Biochemist: The target is a DUF1963 domain-containing protein from Kitasatospora: MDVLPELLAALPALDAGLDPAAPWPLRRVELRVPEGVTVHIGDPQGSDGYAIEVPQIVAYLVLDADPDEPEITAALLRLDDAYPVGMDEDVEFLDTFTGVLLVHALADNRSAVRFAQDFAEAGDRRHEVNPGAEATGRTGKPSESWQLEPDGPVLALRVNQEGMNVFTCRDAQGRNVGMLLHA

The starting minibinder is: MDEFERKSLEAEERYIRRIRRRFGDDIELRINPDFYDDDDGYEVFDLDVYARDPETGFSKIYRYRSYAKRER

Folding the sequences together gives this model.
Amino acid sequence: MDVLPELLAALPALDAGLDPAAPWPLRRVELRVPEGVTVHIGDPQGSDGYAIEVPQIVAYLVLDADPDEPEITAALLRLDDAYPVGMDEDVEFLDTFTGVLLVHALADNRSAVRFAQDFAEAGDRRHEVNPGAEATGRTGKPSESWQLEPDGPVLALRVNQEGMNVFTCRDAQGRNVGMLLHA
Amino acid sequence: MDEFERKSLEAEERYIRRIRRRFGDDIELRINPDFYDDDDGYEVFDLDVYARDPETGFSKIYRYRSYAKRER
Repeated sequence: MDVLPELLAALPALDAGLDPAAPWPLRRVELRVPEGVTVHIGDPQGSDGYAIEVPQIVAYLVLDADPDEPEITAALLRLDDAYPVGMDEDVEFLDTFTGVLLVHALADNRSAVRFAQDFAEAGDRRHEVNPGAEATGRTGKPSESWQLEPDGPVLALRVNQEGMNVFTCRDAQGRNVGMLLHA
Repeated sequence: MDEFERKSLEAEERYIRRIRRRFGDDIELRINPDFYDDDDGYEVFDLDVYARDPETGFSKIYRYRSYAKRER
């Protein structure tokens, strides 16, 4: 469980747009959520996930150090302005048999499924040119993540695991302020 | 068979392979794929995978879904 302490230490630098001193590459992605819209986190093609109501999510992505095709090994989703200081001992498990984890505020589940299936297909064809990415307003690398713009917040993460351990993360007052998803 | 059906069957193969990888050769799987059109003009692929481990009594249904817009 060495990821969380070093990740937490890096958050202020990441929020400031600076390069943190960390043993793995880190990426910060912010999702804006329309007021009053539920955010869903999970594998929309394959299983249930989580549904939460928050005004925005900041995702901090931990990548492996593979110089050719870095993969996401963990993601911390910050749900509040307060930083987490630790995580609960209890763990939940999220099935991700499609290899995709989606964080989205779409009202239409079919749209979420289609975004996830397009992303999964792009990863399967990573040795091919992906001619649709720019035309669809998608940004990011198919081996790593996509984000839908300008239509509101959809973030697809390639996790390449059959499931993710999910930990609730809390601030110094014991409030739930985040989720750590770890391979 | 059209492109959506081909892609969906390829995705099914990968999905089943990942389930077997997690649970090993002991798991019994009953695999129920279904293709249909919905009322909104989409082709739909629904997959139910009934998993059972006869030695432990574990059982669960794993679901997979994909869509394609029908061209008119």

Structural biologist: All structures and binding outcomes here are computed predictions, not assay results.

Biochemist: The first mutant changes binder Ile61 to Thr and Arg63 to Gly, both in strand 3. Ile61 has no steady contact, and Arg63 grazes target Gln45, Gly46 and Ser47. Is predicted binding better, worse or tied?

Structural biologist: Predicted far better. Thr61 makes no steady contact and Gly63 only brushes the target, but binder Arg14 now packs against target Asp124, and binder Tyr62 against target Asp95. Removing arginine's bulk may let the strand settle, though the mutations aren't separated. This becomes the working design.

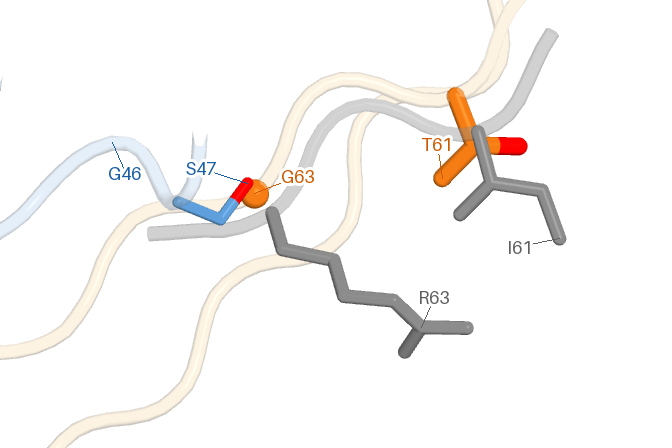
Arg63 to Gly and Ile61 to Thr near target Gly46 and Ser47, with old side chains gray, new ones orange and target residues blue. Throughout, dashed lines are the polar contacts of just the one model drawn; the text goes by what most predictions agree on, which may be fewer bonds.

Biochemist: What is expected of Arg22 to Asp with Tyr42 to Glu? Arg22, in helix 1, touches target Phe93, Phe97 and Glu162 and forms a salt bridge with Asp95. Tyr42, in strand 2, lies against target Arg110 and Arg114.

Structural biologist: Much weaker binding is predicted, with no reliable pose. Asp22 would face an acidic patch and Glu42 gives up aromatic packing, so either could be responsible.

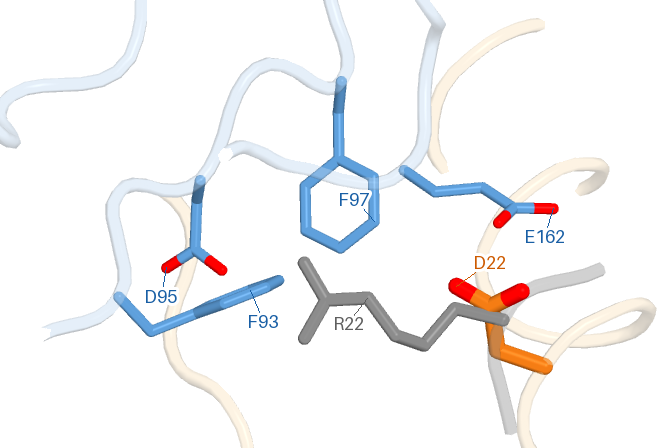
Arg22 to Asp, with target Phe93, Asp95, Phe97 and Glu162.

Biochemist: Does Arg65 to Val enhance binding? This strand 3 residue hydrogen-bonds to target Gln45 through its backbone.

Structural biologist: No, predicted binding drops sharply, and no dependable pose emerges. Valine can make the same backbone bonds, so the contacts don't explain it.

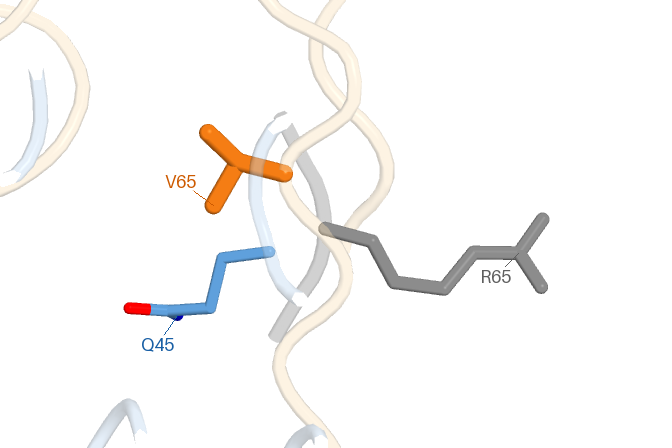
Arg65 to Val, with target Gln45.

Biochemist: How would you rate Lys60 to Gly with Ser66 to Thr, both in strand 3? Lys60 pairs with target Asp95, and Ser66 rests on target Gln117.

Structural biologist: Far worse in the prediction, with the placement uncertain. Glycine forfeits the salt bridge and may loosen the strand, while threonine might crowd Gln117.

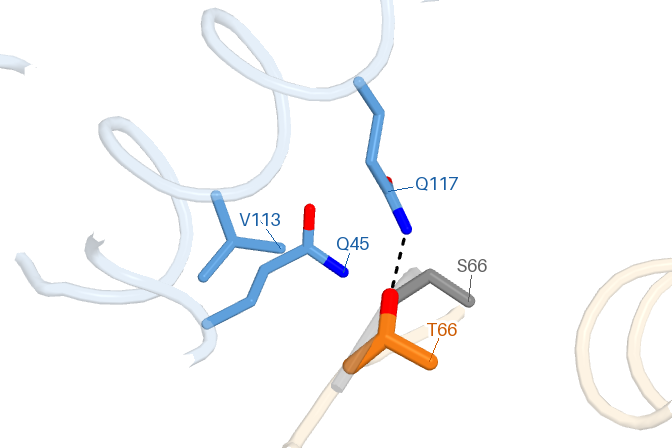
Ser66 to Thr, with target Gln45, Val113 and Gln117.

Biochemist: What about Arg18 to Ile with Tyr62 to Val? Arg18, in helix 1, hydrogen-bonds to the backbone of target Phe97 and Thr98. It packs on Phe97, as does Tyr62, which also touches target Asp95.

Structural biologist: Greatly diminished binding is expected, without a convincing pose. Both replacements are shorter and may leave Phe97 poorly covered.

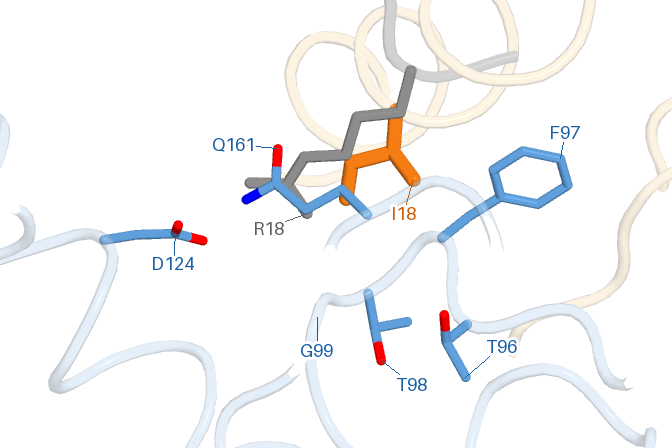
Arg18 to Ile, with target Thr96, Phe97, Thr98 and Gly99.

Biochemist: Does Tyr42 to Trp with Arg65 to Glu help? The old residues meet target Arg110 and Arg114, and target Gln45, respectively.

Structural biologist: No, modelled binding is far poorer, and the pose is unresolved. Tryptophan may be too bulky, or the charge reversal may be costly.

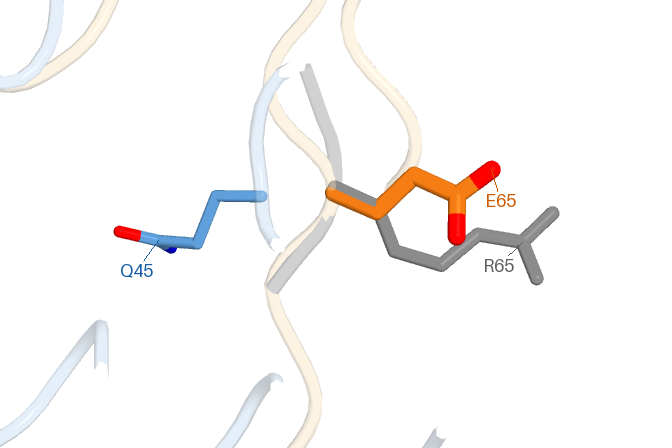
Arg65 to Glu, with target Gln45.

Biochemist: Better, worse or tied for Arg18 to Phe alone, at the contact with target Phe97 and Thr98?

Structural biologist: Predicted worse. Phe18 packs against target Asp95, Phe97 and Glu162, but its ring cannot donate arginine's hydrogen bonds. The interface seems to shift: binder Arg14 leaves target Asp124 for Phe97, and binder Tyr15 loses Thr98.

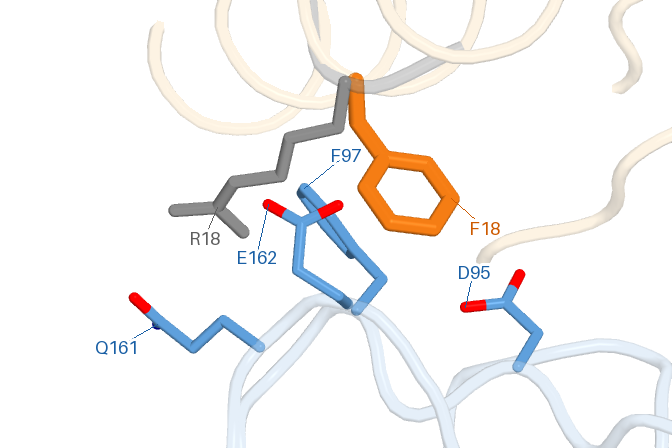
Arg18 to Phe, with target Asp95, Phe97, Gln161 and Glu162.

Biochemist: And the expected outcome of Arg18 to His, at that same contact?

Structural biologist: Diminished binding, as modelled. His18 hydrogen-bonds to target Asp95 and packs on Phe97 and Glu162, while binder Arg14 and Tyr15 lose the same partners. Arginine's reach to the target backbone apparently matters more than a ring.

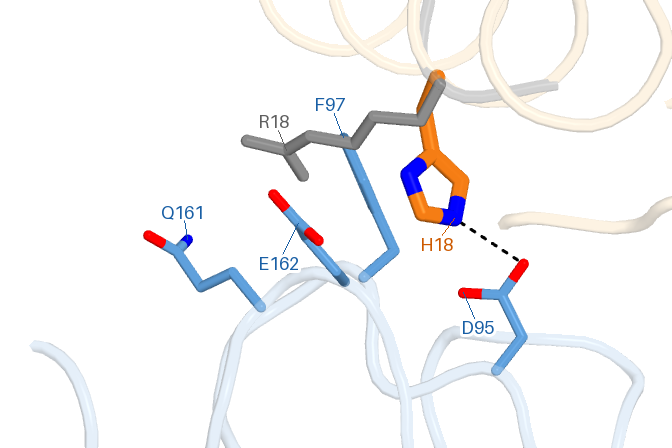
Arg18 to His, with target Asp95, Phe97, Gln161 and Glu162.

Biochemist: Does Lys7 to Glu with Ser66 to Thr strengthen binding? Lys7, in helix 1, forms a salt bridge with target Glu121, and Ser66 touches target Gln117.

Structural biologist: No, it is predicted to weaken it greatly, leaving no trustworthy pose. Glu7 would likely repel Glu121, though Thr66 may contribute too.

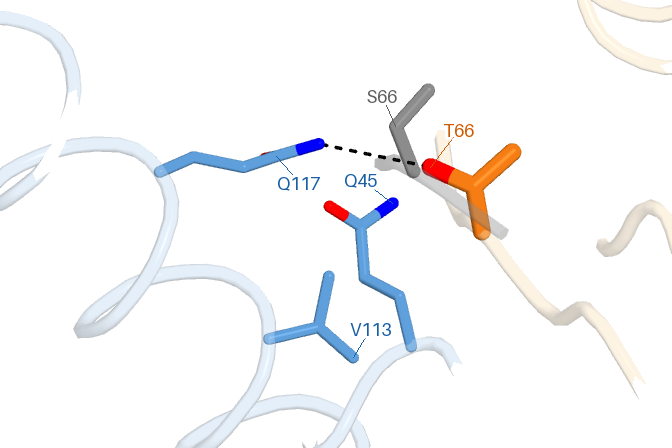
Ser66 to Thr, with target Gln45, Val113 and Gln117.

Biochemist: How does Lys7 to Asn with Asp38 to Gln rate? Lys7 pairs with target Glu121, and Asp38, in strand 1, with target Arg110.

Structural biologist: Far worse, as modelled. Asn7 has no stable partner, and Gln38 holds Arg110 by a hydrogen bond only. Binder Arg14 also loses target Asp124. Giving up charge pairs at separate sites plausibly adds up.

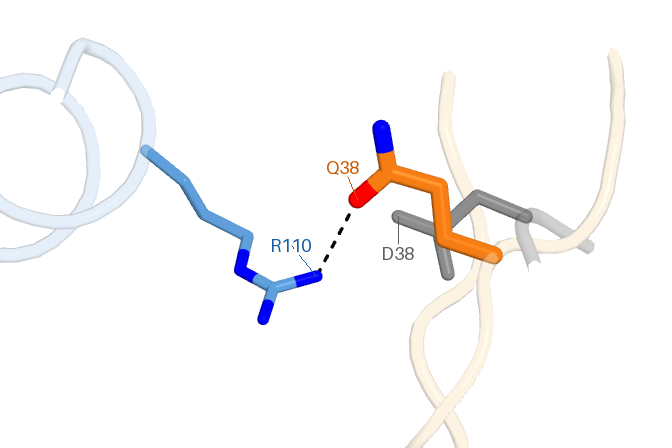
Asp38 to Gln, with target Arg110.

Biochemist: What do you expect from Val49 to Ile with Gly63 back to Arg? Val49, in strand 2, has no steady contact, and Gly63 skims target Gln45 and Gly46.

Structural biologist: Predicted binding is much weaker. Ile49 stays off the interface and Arg63 only grazes the target. The packing of binder Arg14 on target Asp124 and binder Tyr62 on target Asp95 disappears. That supports a role for Gly63, although Ile49 clouds the comparison.

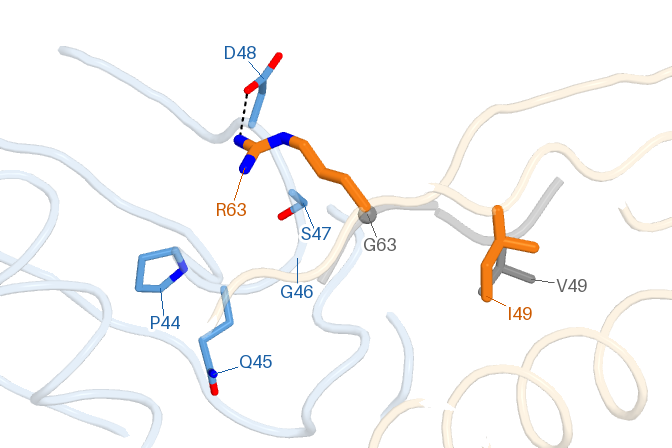
Gly63 to Arg and Val49 to Ile, with target Gln45, Gly46, Ser47 and Asp48.

Biochemist: Does Tyr64 to Phe enhance binding? In strand 3, Tyr64 packs against target Gln45 and Thr98 and hydrogen-bonds to Gln45.

Structural biologist: Yes, predicted binding improves. Phe64 keeps the packing without the hydrogen bond. Perhaps that bond doesn't repay the cost of stripping water from the hydroxyl. This is now the working design.

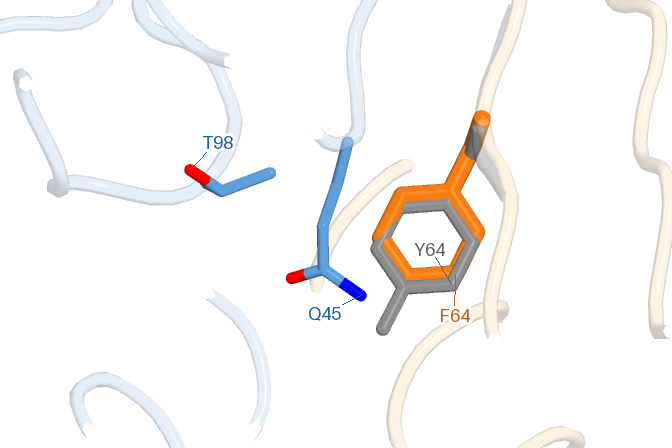
Tyr64 to Phe, with target Gln45 and Thr98.

Biochemist: With Phe64 in place, how does Arg65 to Val rate, at the backbone link to target Gln45?

Structural biologist: Predicted worse, though this time it has a pose. Val65 keeps the backbone bonds and packs on target Gln45 and Val113, while binder Arg22 loses its hydrogen bond to target Glu162. The local contacts don't explain the preference for arginine.

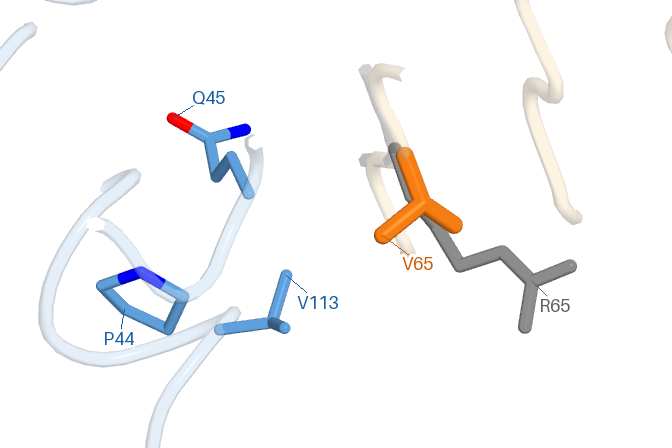
Arg65 to Val, with target Pro44, Gln45 and Val113.

Biochemist: What is expected of Tyr15 to Val? This helix 1 ring lies against target Phe97 and Thr98.

Structural biologist: Greatly diminished binding is predicted. Val15 reaches only Phe97, binder Arg22 slips off that ring, and binder Arg14 loses target Asp124. The larger side chain likely helps seat the helix.

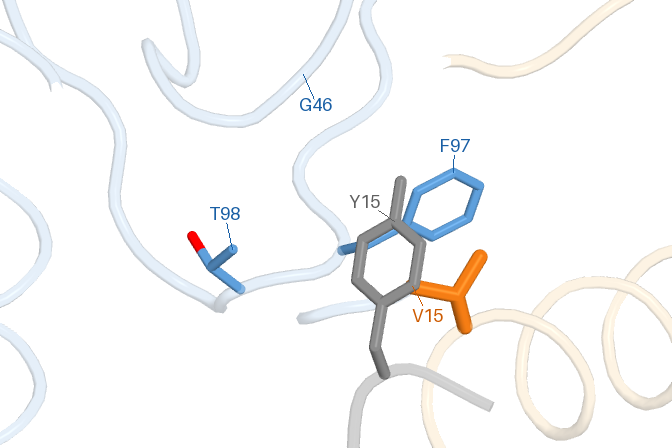
Tyr15 to Val, with target Gly46, Phe97 and Thr98.

Biochemist: Do Tyr15 to Val and Arg65 to Val help together, changing the contacts with target Phe97, Thr98 and Gln45?

Structural biologist: No, computed binding falls steeply. Val15 hardly reaches Phe97 or Thr98. Val65 keeps its backbone bonds and touches target Val113, which apparently cannot compensate.

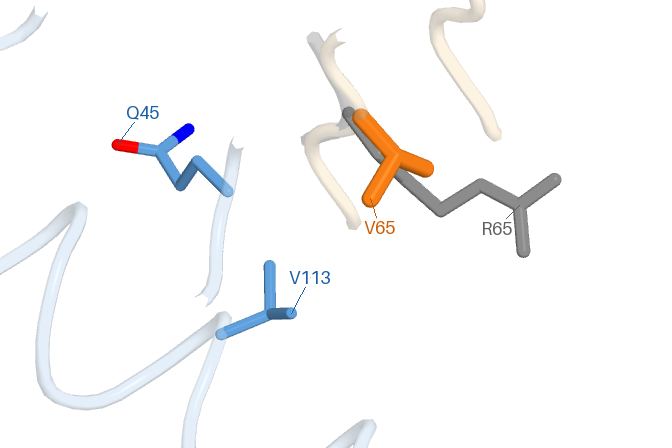
Arg65 to Val, with target Gln45 and Val113.

Biochemist: Better, worse or tied for Arg65 to Leu with Tyr67 to Ala? Arg65 bonds to target Gln45. Tyr67, also in strand 3, packs against target Arg110, Val113 and Arg114, and its backbone bonds to Gln117.

Structural biologist: Predicted far worse, with no credible pose. Alanine cannot cover that helical surface as a ring does, but Leu65 may share the blame.

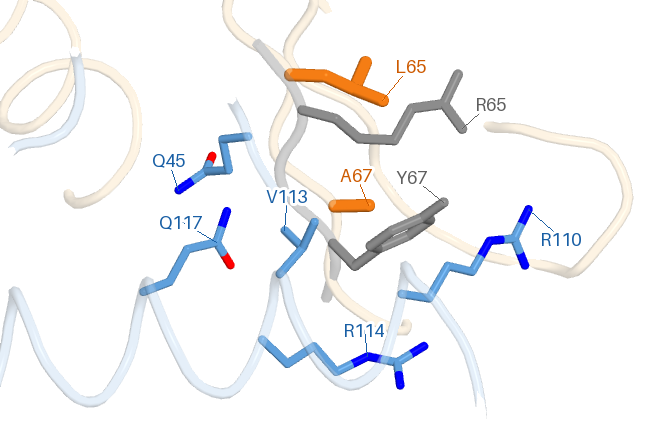
Tyr67 to Ala and Arg65 to Leu, with target Gln45, Arg110, Val113, Arg114 and Gln117.

Biochemist: Which design is best overall?

Structural biologist: The one carrying Ile61 to Thr, Arg63 to Gly and Tyr64 to Phe. It is predicted to bind far better than the start, with a confidently modelled interface: MDEFERKSLEAEERYIRRIRRRFGDDIELRINPDFYDDDDGYEVFDLDVYARDPETGFSKTYGFRSYAKRER

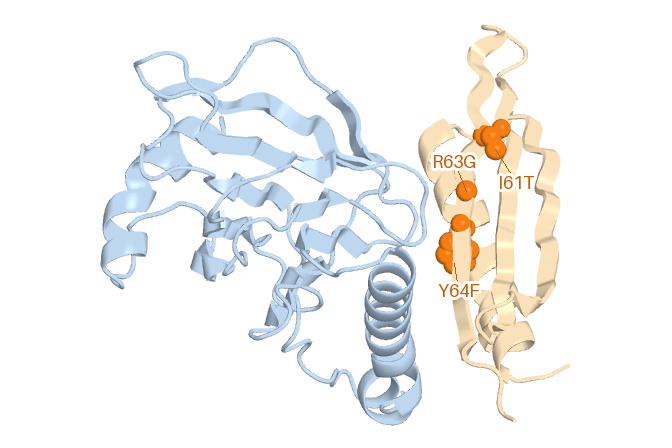
The final complex, with the target pale blue, the binder pale orange and side chains that differ from the start as orange spheres.

Biochemist: What does this target want from a binder?

Structural biologist: The predictions favor large side chains around target Phe97 and Thr98, especially binder Tyr15 and Arg18, alongside Ile19, Arg22 and Tyr62. By target Gln45, they favor phenylalanine at binder position 64, arginine at 65 and probably glycine at 63. Binder Tyr42 and Tyr67 cover the target helix around Arg110 and Arg114.

Complementary charges surround this packing. Binder Lys7, Arg14, Arg21, Arg22 and Lys60 meet the target's acidic Glu121, Asp124, Glu162, Asp95 and Asp48, while binder Asp38 and Asp40 meet target Arg110.

The predictions argue against shrinking Tyr15 or replacing Arg18 or Arg65. Removing charge pairs, trimming the other rings and adding bulk at 63 also look unfavorable, though that evidence comes only from paired mutations.